Q: The target is a bacterial DUF192 domain-containing protein: MLSPVLAKADCVNVRLGAAGEVYCLELADTGQAHKTGLQGRRSLSKFGGMLFVFPDDAPRVMWMKNTRMTLDIIFLDNEGTIRNLASRVSPSKIKLFSSARYVIELAGGTAEKLDLWPGDKVLLPHHQEGGS

The starting minibinder is: GALEPSEYVKAVRDSEEDLDDMEEELKSSSKASPSDLKKFEKLKKKFKKKLKKAEKEIEEDGGLSLEEKIAKLYKATQFYSAALELYQRIMNQ

Predicted complex (target, then binder):
Amino acid sequence: MLSPVLAKADCVNVRLGAAGEVYCLELADTGQAHKTGLQGRRSLSKFGGMLFVFPDDAPRVMWMKNTRMTLDIIFLDNEGTIRNLASRVSPSKIKLFSSARYVIELAGGTAEKLDLWPGDKVLLPHHQEGGS
Amino acid sequence: GALEPSEYVKAVRDSEEDLDDMEEELKSSSKASPSDLKKFEKLKKKFKKKLKKAEKEIEEDGGLSLEEKIAKLYKATQFYSAALELYQRIMNQ
Repeated sequence: MLSPVLAKADCVNVRLGAAGEVYCLELADTGQAHKTGLQGRRSLSKFGGMLFVFPDDAPRVMWMKNTRMTLDIIFLDNEGTIRNLASRVSPSKIKLFSSARYVIELAGGTAEKLDLWPGDKVLLPHHQEGGS
Repeated sequence: GALEPSEYVKAVRDSEEDLDDMEEELKSSSKASPSDLKKFEKLKKKFKKKLKKAEKEIEEDGGLSLEEKIAKLYKATQFYSAALELYQRIMNQ
């Protein structure tokens, strides 16, 4: 679906699950965006979420403070392989510790619906993975 | 959202209080069995033990980088994560 039309979305398109369903993920690639995350959100669009991009694959702390909806939180290595995930994390001051190059946050229950598991690979279209 | 790397050590230290709060909530809830509470207490004790060990090593070696301090805290974070998973499973049933 990449077309000659200018990329006008505020999001990064990411295919998820075996059927390759396209999600439009908001990009968090700065320290401030990382910190803000989905704070204050009560819902996401049907195919919405957030993609966190970090400069390296290193230990991360994700937290739910000021988050107002249940989230699935998916930790990805340098290759886009799911290292682990936490499903249906409720709003709270809860912290999640895991190493990751990327993190995907989705509405709670989405990972189960898409049958996502550790070891599954996610292709990240803005990442220079050997393409040019 | 995500915490900055400079906040990692404090985040692990603060997690002790978070586990205490979770335990109190579990004790006051009709959802947690005595067995669940015992499992949670065991994981919390393991977290505290590993945190204390890591903090002693960090204190004894004043030359550790942030990355090295984070690595020493890794095992504690594993016990925290296990305790959190148990807490969430009980409270979200």

All structures and outcomes here are model predictions, untested by experiment.

Pick the word for predicted binding when binder Thr77 goes to Ser: stronger or weaker?

A: Neither; about equal, so the starting design remains the incumbent, the best so far. On helix 3, serine rests against target Phe97 as threonine does, suggesting that the methyl group is dispensable.

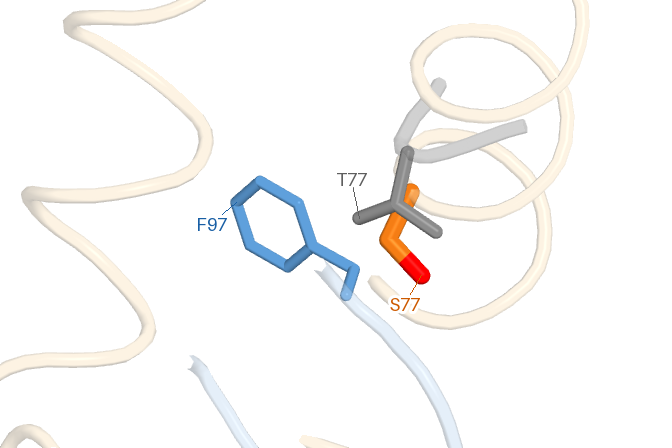
Binder Thr77 to Ser, with the old side chain gray, the new one orange and target Phe97 blue. Each close-up shows one of several predicted models, with close polar atoms joined by dashes; the text follows the consensus of the predictions, so the two can differ.

Q: Rank Tyr8 to Ala against the incumbent: which is predicted to bind more strongly?

A: The incumbent. Tyr8, on helix 1, lies against target Pro59, Val61 and Phe97, whereas alanine only grazes Val61. Binder Ala11 also loses target Phe97, and binder Tyr80 loses its hydrogen bond to the backbone of target Lys95. The ring probably both covers this nonpolar patch and steadies nearby contacts.

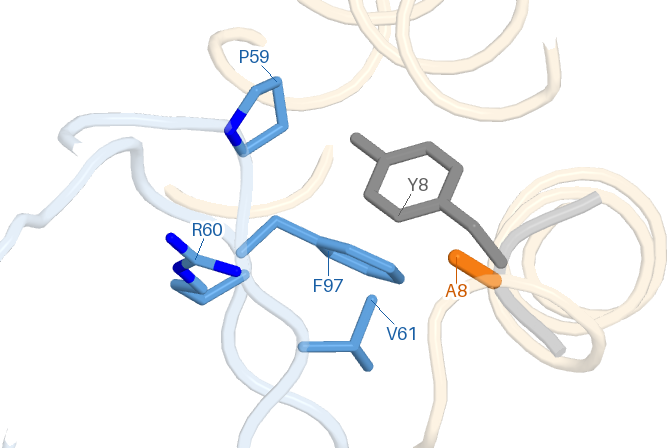
Binder Tyr8 to Ala, with target Pro59, Arg60, Val61 and Phe97.

Q: Which better describes the Leu84 to Gln mutant: a stronger predicted binder than the incumbent, or a weaker one?

A: Neither; it looks equivalent. Leu84, on helix 3, touches target Ile94 and Leu96, while polar glutamine keeps only Ile94. The Leu96 contact seems to contribute little.

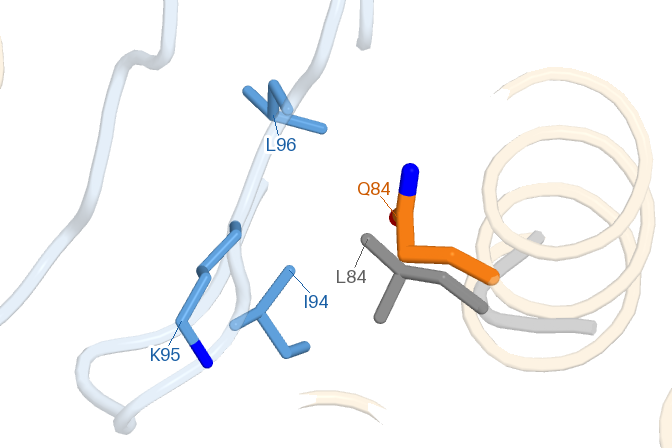
Binder Leu84 to Gln, with target Ile94, Lys95 and Leu96.

Q: Assume Val12 goes to Met. Is binding predicted to drop?

A: No, it's predicted to stay level. Either side chain meets target Phe97 from helix 1. Binder Tyr8 and Ala11 lose that ring while binder Tyr74 gains it, and Tyr8 now touches target Arg60 and hydrogen-bonds to the backbone of target Pro59. These shifts may cancel out.

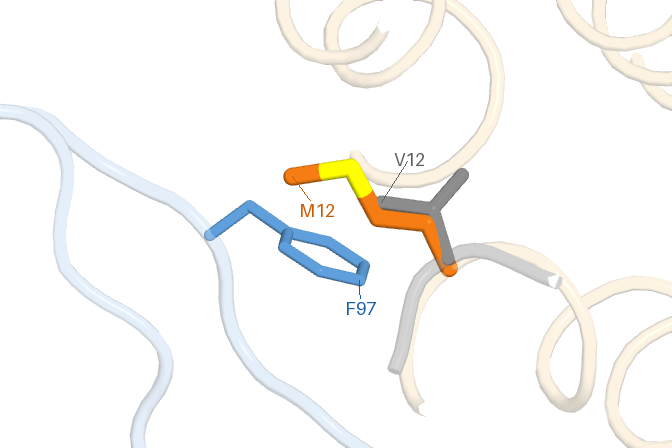
Binder Val12 to Met, beside target Phe97.

Q: Is binding lost with Thr77 to Ile?

A: Yes, predicted binding declines. Isoleucine still touches target Phe97, but binder Tyr8 trades that ring for target Arg60 and the Pro59 backbone. Since serine is tolerated, the extra bulk may crowd the site. Tyr8 shifts similarly without penalty in the Val12 to Met mutant, so that shift alone doesn't explain the decline.

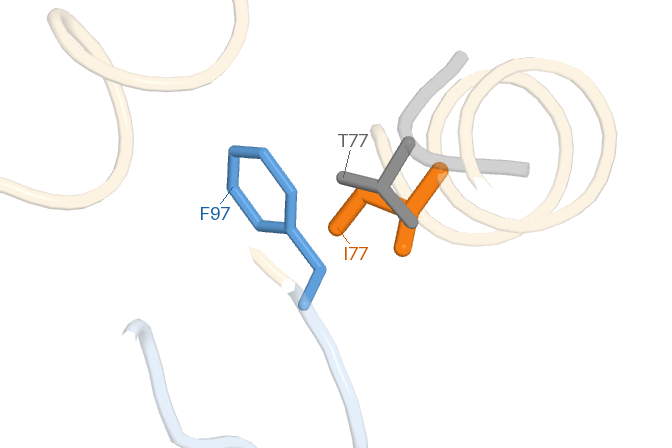
Binder Thr77 to Ile, beside target Phe97.

Q: Stronger or weaker: which word fits the predicted binding of Leu84 to Lys?

A: Neither; about equal. Lysine keeps leucine's contacts with target Ile94 and Leu96, plausibly through the hydrocarbon stretch that precedes its charged tip.

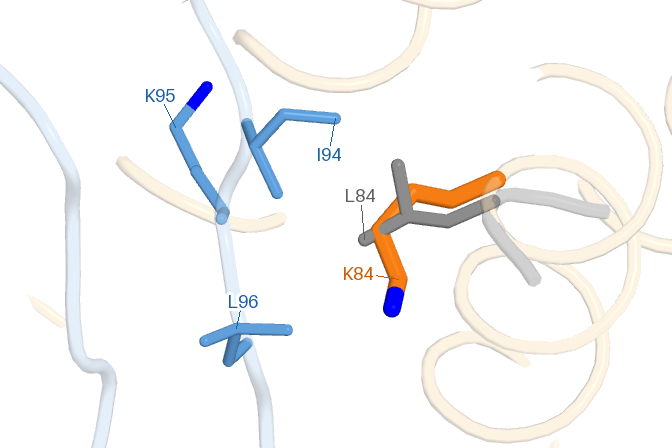
Binder Leu84 to Lys, with target Ile94, Lys95 and Leu96.

Q: Rank Thr77 to Ala against the incumbent: which is expected to bind more strongly?

A: Neither; they look equivalent. Even alanine reaches target Phe97, so threonine's hydroxyl seems unnecessary. Taken with serine and isoleucine, this suggests that small size is what matters here.

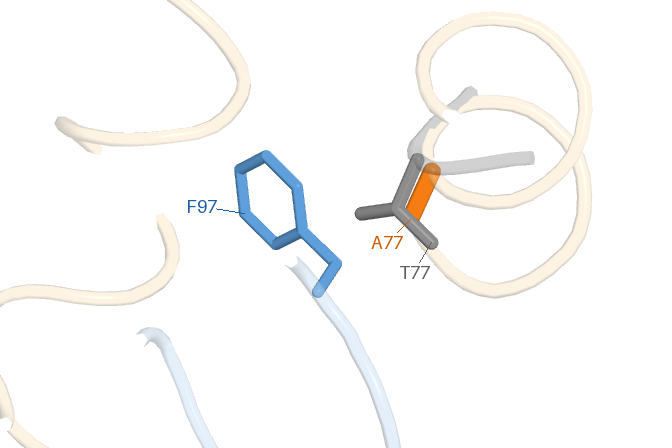
Binder Thr77 to Ala, beside target Phe97.

Q: Is the Ser15 to Asp mutant a stronger predicted binder than the incumbent, or a weaker one?

A: A far weaker one. Ser15, on helix 1, only brushes target Lys95 and Phe97. The mutant cannot be placed reliably on the target, so there are no new contacts to interpret. One possibility is that a larger, charged group is costly to shield from water beside the aromatic ring.

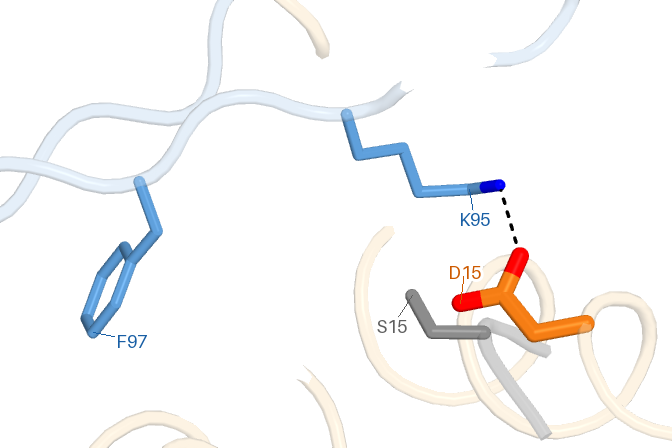
Binder Ser15 to Asp, with target Lys95 and Phe97.

Q: Suppose Ser81 becomes Met. Is binding predicted to drop?

A: No, it's predicted to rise, and this mutant becomes the incumbent. From helix 3, serine scarcely reaches target Phe97, while methionine settles against both Leu96 and Phe97. Its long, flexible side chain probably covers nonpolar surface that serine leaves open.

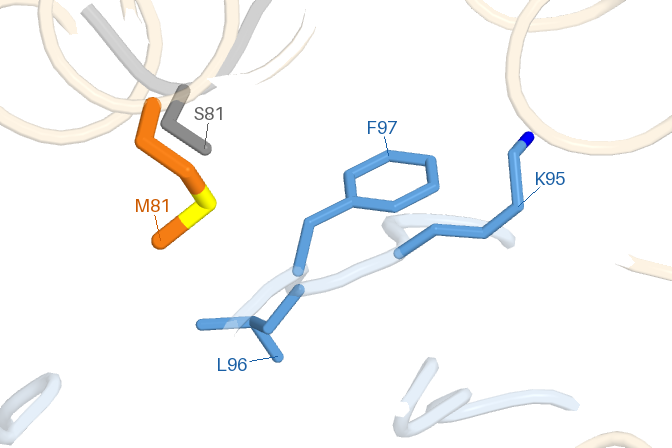
Binder Ser81 to Met, with target Lys95, Leu96 and Phe97.

Q: With Met81 carried forward, is binding lost with Asp20 to Glu?

A: No, it's predicted to be preserved. Neither acid makes lasting contact with the target from this helix 1 position, and the charge is unchanged.

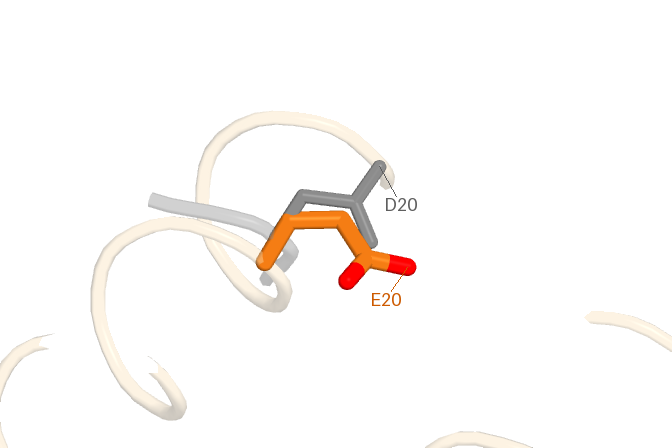
Binder Asp20 to Glu, with no target residue near enough to draw.

Q: Pick the word for the modelled binding of Ala11 to Ile: stronger or weaker?

A: Weaker. On helix 1, isoleucine keeps alanine's contacts with target Lys95 and Phe97 and adds Trp63, while binder Ala2 gains target Phe52. However, binder Tyr80 no longer rests against target Lys95, and binder Leu84 loses target Leu96. The branched side chain may act as a wedge, loosening the fit of helix 3.

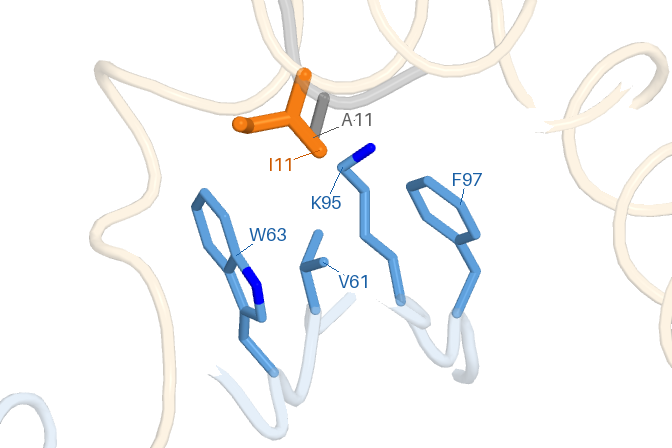
Binder Ala11 to Ile, with target Val61, Trp63, Lys95 and Phe97.

Q: Between Tyr80 to His and the incumbent, which is predicted to bind more strongly?

A: Neither; they look equivalent. On helix 3, histidine retains the hydrogen bond to the backbone of target Lys95 and the contact with Phe97, which may be the essentials. It stops leaning on Lys95, while binder Met22 gains target Ile94.

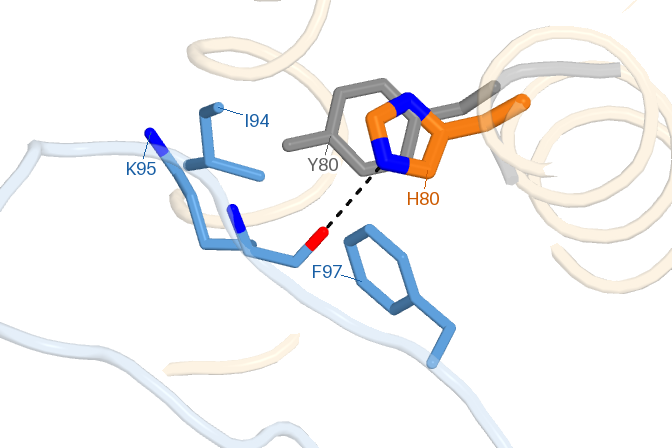
Binder Tyr80 to His, with target Ile94, Lys95 and Phe97.

Q: Which describes the Asp18 to Gln mutant: a stronger predicted binder than the incumbent, or a weaker one?

A: Neither; it comes out level. Asp18, on helix 1, forms a salt bridge with target Lys95, whereas neutral glutamine merely skims target Lys93 and Ile94. Binder Leu3 gains target Lys95, and binder Leu84 loses target Leu96. The bridge seems expendable, perhaps because water competes for both charges.

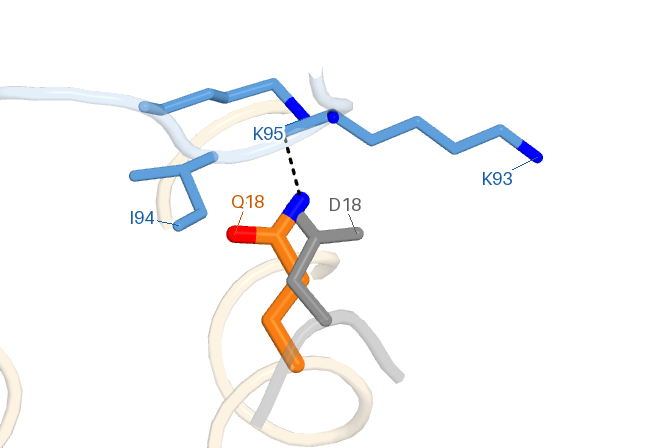
Binder Asp18 to Gln, with target Lys93, Ile94 and Lys95.

Q: Assume Leu84 to Ser is introduced. Is binding predicted to drop?

A: No, it's predicted to hold. Serine gives up target Leu96 and hardly reaches Ile94, but binder Met22, Tyr87 and Gln88 now meet Ile94 and may compensate. As with glutamine and lysine, leucine appears replaceable.

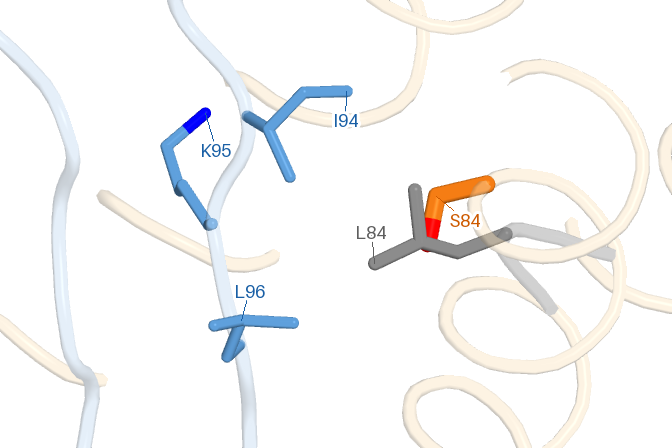
Binder Leu84 to Ser, with target Ile94, Lys95 and Leu96.

Q: Is binding lost with Asp14 to Glu?

A: No, predicted binding is preserved. Aspartate on helix 1 only grazes target Lys95, and the longer glutamate forms a salt bridge with it. Again, pairing with this charge seems to be worth little.

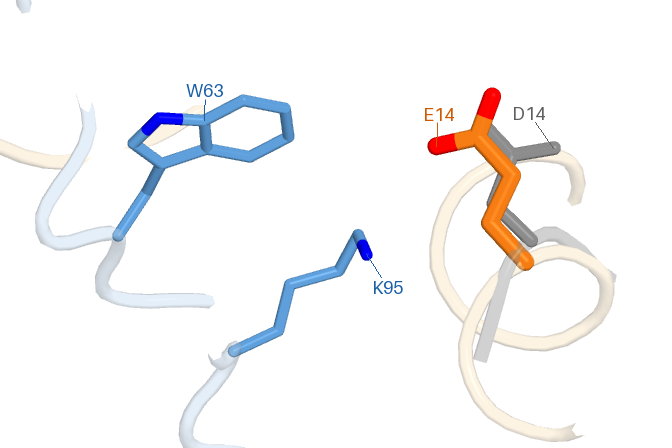
Binder Asp14 to Glu, with target Trp63 and Lys95.

Q: Choose the word for predicted binding with Gln88 to Leu: stronger or weaker?

A: Stronger, and the mutation joins Met81 in the incumbent. Glutamine on helix 3 makes only glancing contact with target Ala86, Ser87, Arg88 and Val89, while leucine nestles against Val89, a likely hydrophobic match. Binder Met22 also gains target Ile94, and binder Asn92 hydrogen-bonds to the backbone of target Arg88, both of which may help.

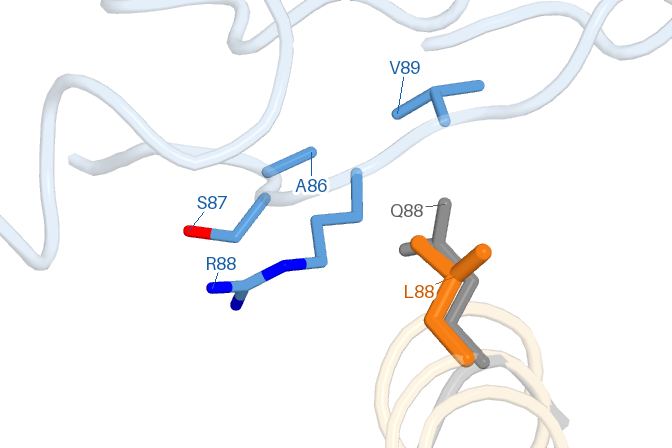
Binder Gln88 to Leu, with target Ala86, Ser87, Arg88 and Val89.

Q: Which design is best overall?

A: The one carrying just Ser81 to Met and Gln88 to Leu, predicted to bind far more strongly than the start: GALEPSEYVKAVRDSEEDLDDMEEELKSSSKASPSDLKKFEKLKKKFKKKLKKAEKEIEEDGGLSLEEKIAKLYKATQFYMAALELYLRIMNQ

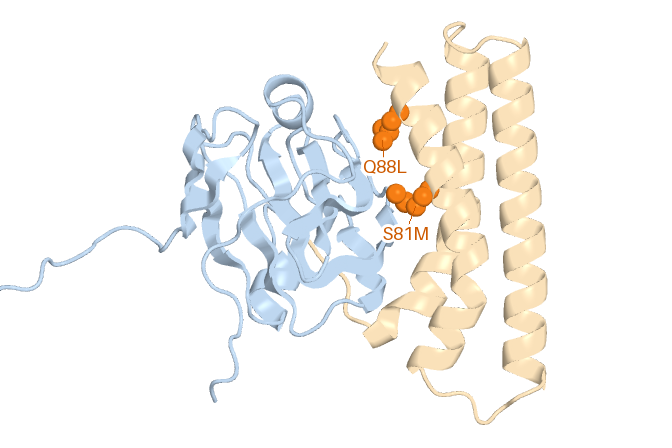
The final complex, with the target pale blue, the binder pale orange and the changed side chains, Met81 and Leu88, as orange spheres.

Q: What does this target want from a binder?

A: The predictions favor close nonpolar cover around target Phe97. On the binder, that means a large side chain such as Tyr8 across target Pro59, Val61 and Phe97, a long hydrophobic one such as Met81 against target Leu96 and Phe97, and Leu88 farther along against target Val89. Binder position 80 hydrogen-bonds to the target backbone as either tyrosine or histidine, and position 12 accepts valine or methionine.

In the confidently modelled final interface, binder Gly1, Ala2 and Leu3 also form backbone hydrogen bonds with target Trp63, His34 and Val61, respectively, though no mutation probes them. Binder position 84 is permissive, and salt bridges to target Lys95 make little predicted difference.

The predictions favor keeping binder positions 11, 15 and 77 small: alanine at 11, serine at 15, and threonine, serine or alanine at 77. They argue against isoleucine at 11 or 77, against trimming Tyr8 to alanine, and above all against aspartate at 15.